# Fitting a helical minibinder to ribosomal protein uL18

The site on large ribosomal subunit protein uL18 from Mycobacterium tuberculosis poses a mixed chemical problem. Its strands place small nonpolar side chains beside histidines, threonines and a glutamine, while nearby loops and helices carry charges. An 80-residue minibinder has to cover this surface while compensating the polar groups it takes out of water.

Target sequence: MAQSVSATRRISRLRRHTRLRKKLSGTAERPRLVVHRSARHIHVQLVNDLNGTTVAAASSIEADVRGVPGDKKARSVRVGQLIAERAKAAGIDTVVFDRGGYTYGGRIAALADAARENGLSF

Starting binder sequence: DELLEYEIQIVKALFKLYDEATTLEEKLDLLQSLEFFRDRFKEDAKARKKTPAGKMYFKAYKIVKKRYDSFLKEYRRLQQ

Predicted starting complex, target first:
């Protein structure tokens, strides 16, 4: 067991770095689900980091999402449903969720839960 | 390209929302969204190089960059 504070901190930093690389590393078979959240809107893309292409996207700006009754959380649920549907249409069932420091509260959790409920694994 | 057409519609909506926005907070929020799409269009253009899709993404990138730069200049002026 790590007994020194220095050794513990080094192990923690190495684990964080490894997790960040996994979250930032999407492939054609397992693209990275990139979430951009602003105060009013949420946009998501599935990105193949090996060649830099976007293979699917969804956004709260879409007419179908803007018309969803309720709050920003309700619209984030719809975005999660849409990206899962579009991933499936593109032959993708597994993604790397980009969690760059986000908490799972609020809109991020609502989006993620909806995507999982609609068949996206991560 | 169906994905690019979709993304162009999203960006056009963002342009309209910026023009309609009445608060600095809302304008900043929309600039952050536009910055995201600008950068993604640039990366998608690079990934596709000189293919027809790549040229279309590069054109979209240039349009968004021009509008983003203009909106950002207006935003900074309004902060003063």
């Amino acid at each position: 067991m790590a007994q020194s504070v220095s050794a513990t901190r080094r192990i923690s930093r190495l684990r964080r770095h490894t997790r960040l690389r996994k979250k930032l590393s999407g492939t054609a078979e397992r693209p990275r689900l990139v979430v951009h959240r602003s105060a009013r809107h949420i946009h998501v893309q599935l990105v193949n980091d090996l060649n830099g292409t976007t293979v699917a996207a969804a956004s709260s700006i879409e007419a179908d999402v803007r018309g969803v009754p309720g709050d920003k959380k309700a619209r984030s649920v719809r975005v999660g449903q849409l990206i899962a549907e579009r991933a499936k249409a593109a032959g993708i069932d597994t993604v790397v969720f980009d969690r760059g420091g986000y908490t799972y509260g609020g809109r991020i959790a609502a989006l993620a839960d909806a995507a999982r409920e609609n068949g996206l694994s991560f | 390209d169906e994905l690019l057409e979709y993304e162009i519609q999203i960006v056009k909506a963002l342009f309209k929302l910026y023009d309609e926005a009445t608060t600095l907070e809302e304008k900043l929020d929309l600039l952050q969204s536009l910055e995201f799409f600008r950068d993604r269009f640039k990366e998608d253009a690079k990934a596709r190089k000189k293919t027809p899709a790549g040229k279309m993404y590069f054109k979209a990138y240039k349009i968004v960059k021009k509008r983003y730069d203009s909106f950002l200049k207006e935003y900074r002026r309004l902060q003063q």

Every structure here is a computed model of the complex, and every binding outcome is a prediction drawn from such models. Each mutant is compared with the baseline, the best design up to that point.

## 1. Y6F

Y6F leaves predicted binding essentially unchanged, and the starting design remains the baseline. In binder helix 1, Tyr6 lies against target Ala57, Ala58 and Glu62, and hydrogen bonds to Glu62 and the Ser59 backbone. Phenylalanine keeps the packing without those bonds, suggesting that the hydroxyl brings little net benefit.

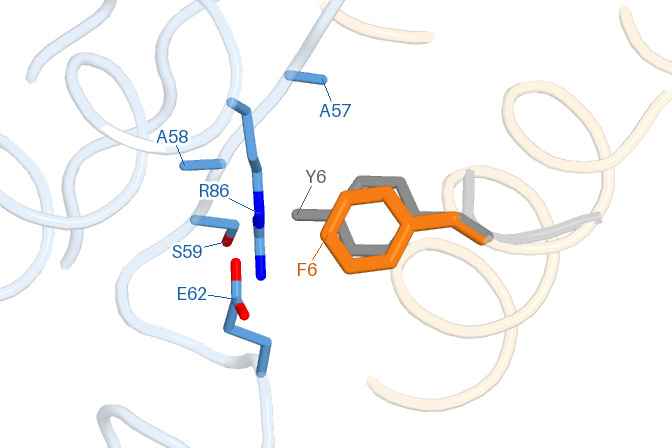
Y6F near target Ala57, Ala58, Ser59 and Glu62, with the old side chain overlaid in gray, the new one in orange and target residues in blue. Only one of the repeated predictions is pictured each time, with dashes for its possible hydrogen bonds; the description keeps to bonds found in a majority of the models.

## 2. E43L and A47N

The E43L and A47N mutant ranks worse and is dropped. In binder helix 2, Leu43 loses the glutamate's marginal contact with target Gly52, and Asn47 keeps the alanine's contact with Gly52 but not Thr53. Binder Asp29 and Ser33 also lose some packing. Either change could be responsible.

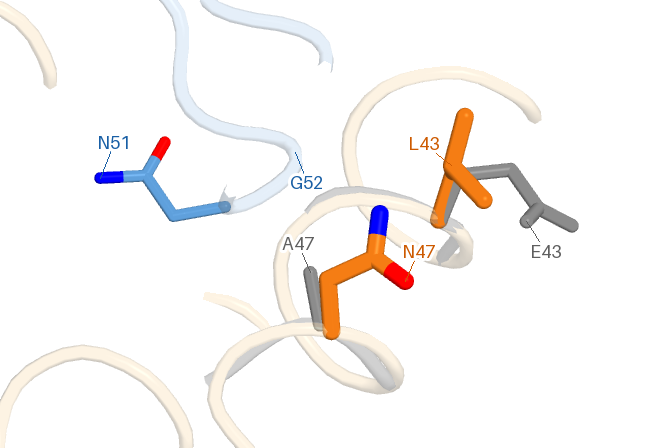
A47N and E43L beside target Asn51 and Gly52, with the old binder overlaid on the new pose.

## 3. L30E and E43Q

With L30E and E43Q, predicted binding is improved, and both enter the baseline. Binder Leu30 only grazes target His41, whereas Glu30 hydrogen bonds to it and forms a salt bridge with target Arg40. Binder position 43 stays at the fringe of target Gly52. An acid complementing this basic loop is the likelier explanation, although the changes are not tested separately.

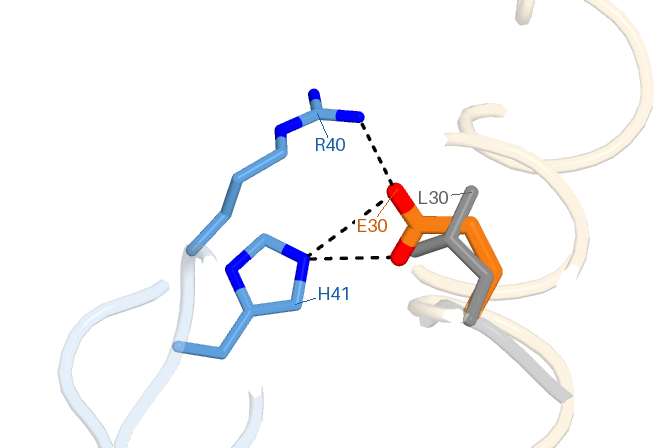
L30E beside target Arg40 and His41, with the old binder overlaid on the new pose.

## 4. R40S

R40S is predicted to be neutral and is not adopted. The binder's own Arg40, in helix 2, rests against target Gln45 and Val47 and hydrogen bonds to Gln45, Thr54 and the Gly52 backbone. Serine retains only the bond to Gln45, so a small polar residue apparently suffices here.

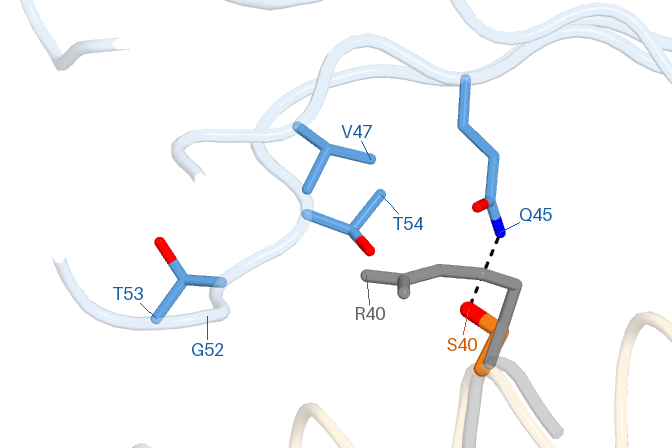
R40S facing target Gln45, Val47, Gly52 and Thr54.

## 5. Y6W and R40L

Combining Y6W with R40L scores far below the baseline, which stands. Binder Trp6 still bonds to target Glu62 but not to the Ser59 backbone, while Leu40 touches target Gln45 with none of the arginine's hydrogen bonds. The pose shifts, and binder Leu3 loses target Val55 and Ala56. Added bulk or lost polarity could each contribute, and this mutant cannot distinguish them.

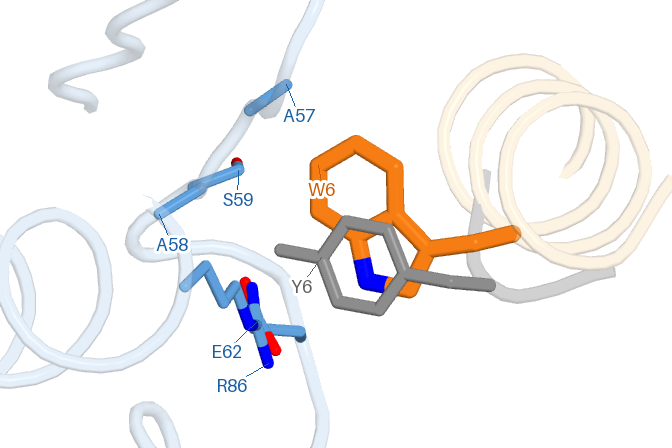
Y6W near target Ala57, Ala58, Ser59 and Glu62.

## 6. E30K

E30K is computed to be strongly unfavorable and is discarded. Binder Lys30 gives up the salt bridge to target Arg40 and the hydrogen bond to His41, which it now only skims. A positive charge is probably unwelcome beside that arginine, supporting the idea that Glu30 supplies a useful charge match.

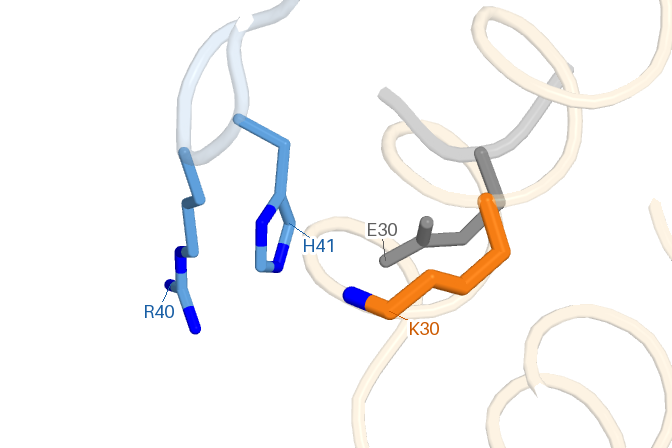
E30K beside target Arg40 and His41.

## 7. Q32L and A47W

Predicted binding is greatly reduced by Q32L with A47W, and neither is kept. Binder Leu32 preserves its backbone bond to target His36 and gains contact with Ile11. Trp47 extends the alanine's footprint on target Gly52 and Thr53 to Leu50 and Asn51. Meanwhile, binder Leu3 loses target Val55, and binder Ile10 loses Ser59 and Glu62. The local gains may come at the expense of seating helix 1.

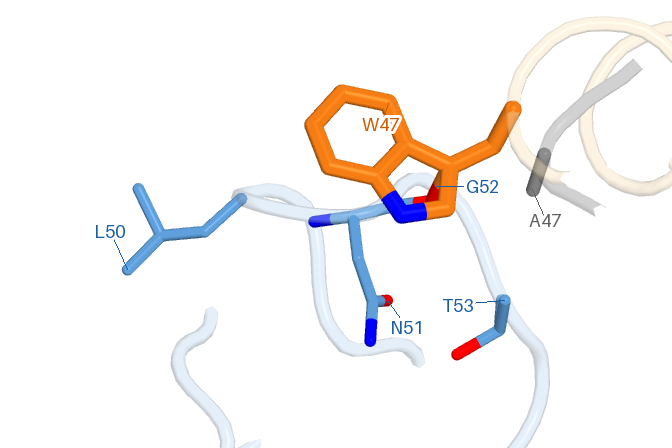
A47W alongside target Leu50, Asn51, Gly52 and Thr53.

## 8. R40L

R40L alone ranks far worse, leaving the baseline in place. Binder Leu40 touches target Gln45 but forfeits the hydrogen bonds to Gln45, Thr54 and Gly52, and binder Leu3 and Ile10 lose packing. Since serine is tolerated, the likely problem is a nonpolar side chain covering polar groups. This change could also account for the outcome of mutant 5.

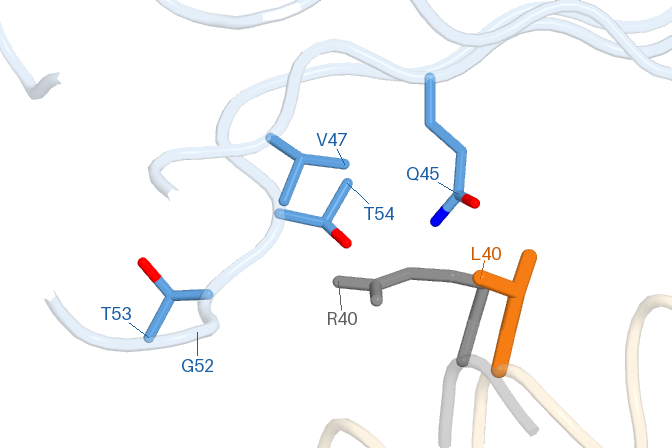
R40L facing target Gln45, Val47, Gly52 and Thr54.

## 9. L28H and E35D

Together, L28H and E35D score level with the baseline and are not carried forward. Binder Leu28 has no consistent partner, whereas His28 hydrogen bonds to target Ser6. Asp35 preserves the glutamate's salt bridge to target Arg10. Any gain may be offset as binder Arg38 approaches the like-charged Arg10 and binder Asp44 loses packing against target Thr53 and Thr54.

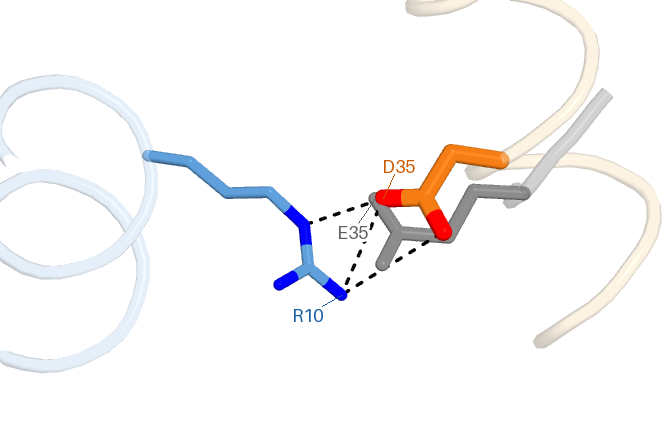
E35D beside target Arg10.

## 10. S33K

S33K is predicted to be strongly deleterious and is rejected. Binder Ser33 sits against target His43 and hydrogen bonds to it. Lysine leaves that partner to bond with target His36 and touch His41, while binder Leu3, Glu7 and Ile10 each lose a contact. The long, charged side chain seems a poor fit among these histidines.

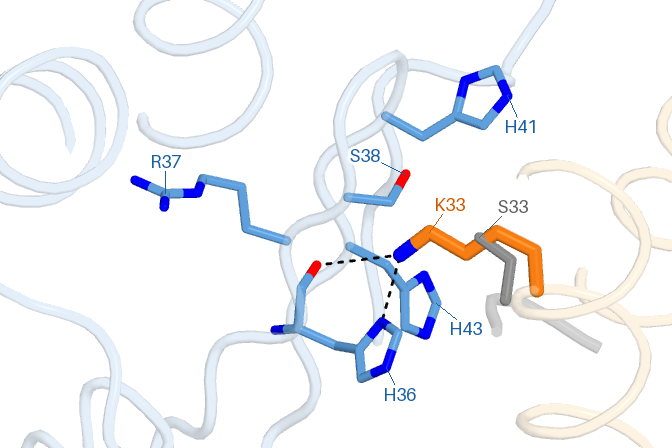
S33K among target His36, Ser38, His41 and His43.

## 11. E7M

E7M ranks better and joins the baseline. Binder Glu7 hydrogen bonds to target Gln45, whereas Met7 merely brushes it. Binder Arg40 also loses its bond to Gln45, and binder Leu17 gains contact with target Ile61. The contacts do not clearly explain the improvement, though removing a partly buried charge may lower the cost of shedding water.

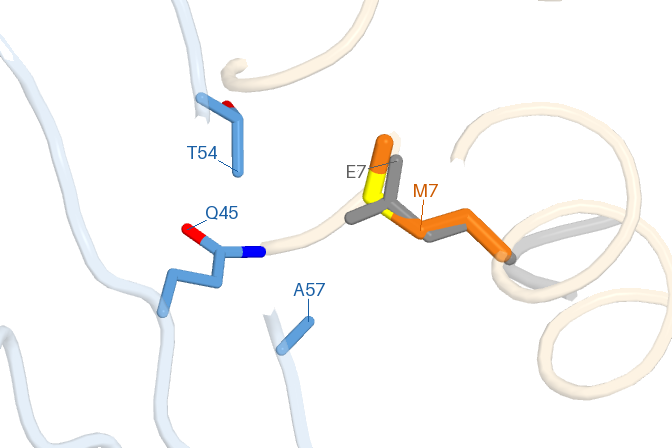
E7M near target Gln45, Thr54 and Ala57.

## 12. Y6F and A13Q

Y6F with A13Q scores slightly above the baseline, and both are kept. Binder Phe6 again retains the ring contacts without the hydrogen bonds. Gln13 lightly touches target Ile61, as alanine does, and just reaches Arg66, while binder Met7 settles against target Ala57. Y6F alone is neutral in the starting design, so the small gain could reflect Gln13 or the ring's new surroundings.

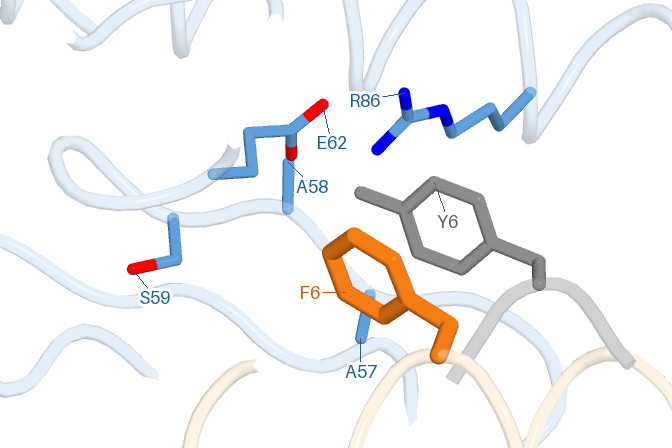
Y6F near target Ala57, Ala58, Ser59 and Glu62.

## 13. Q13G and Q43L

After Q13G and Q43L, predicted binding is about unchanged, so the baseline stays. Binder Gly13 remains at the edge of target Ile61 but no longer reaches Arg66, and Leu43 is as marginal to target Gly52 as glutamine. Both positions appear peripheral, which argues against a large role for either glutamine.

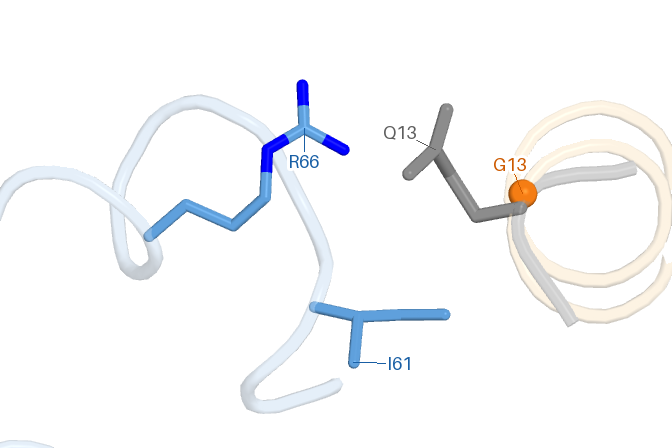
Q13G near target Ile61 and Arg66.

## 14. Q32E and S33M

The pairing of Q32E and S33M is computed to be highly unfavorable and is dropped. Binder Glu32 stays against target Arg10 and makes a backbone bond to His36. Met33 spreads across target His36, Ser38, His41, His43 and Ile61 but lacks serine's hydrogen bond to His43. Together with S33K, this suggests that position 33 accepts long side chains poorly, although Q32E may contribute.

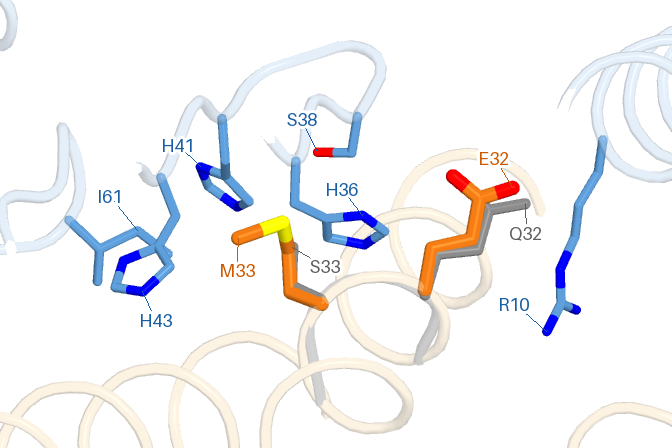
S33M and Q32E near target Arg10, His36, His41 and His43.

## The resulting design

Mutant 12 is the best design overall. It carries Y6F, E7M, A13Q, L30E and E43Q, ranks far better than the start and has a confidently predicted interface.

Final binder sequence: DELLEFMIQIVKQLFKLYDEATTLEEKLDELQSLEFFRDRFKQDAKARKKTPAGKMYFKAYKIVKKRYDSFLKEYRRLQQ

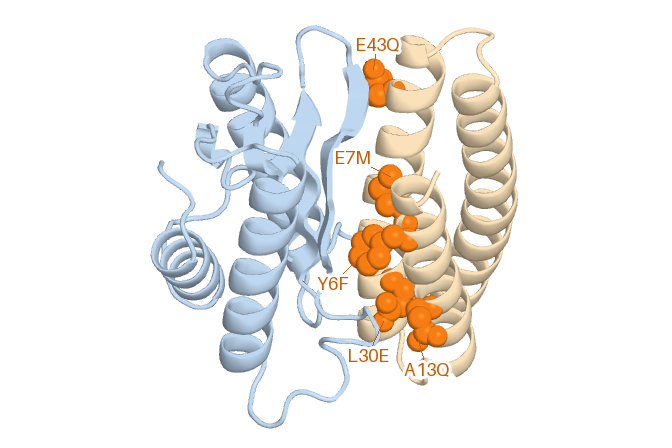
The final complex, with the target in pale blue, the binder in pale orange and side chains that differ from the start as orange spheres.

## What the predictions favor

On binder helix 1, the predictions favor a nonpolar face. Leu3, Phe6 and Met7 cover the target strand from Thr54 to Ala58, while Ile10, Leu14 and Leu17 gather around target Ile61. Position 6 accepts phenylalanine or tyrosine, and position 7 does better with methionine than glutamate.

On helix 2, they favor an acid at position 30, facing target Arg40 and His41. Binder Glu26 and Asp29 engage the same loop, and either acid at position 35 pairs with target Arg10. Position 33 suits a small hydrogen-bonding serine beside target His43, and binder position 40 suits a polar residue, arginine or serine. Binder Phe36 and Phe37 lie over target His43, and Asp44 bonds to target Thr54, though none of these is varied.

The models disfavor lysine at binder position 30, long side chains at 33, leucine at 40, and Leu32 combined with Trp47. Extra local contact is a poor guide on its own, especially when helix 1 loses packing in exchange.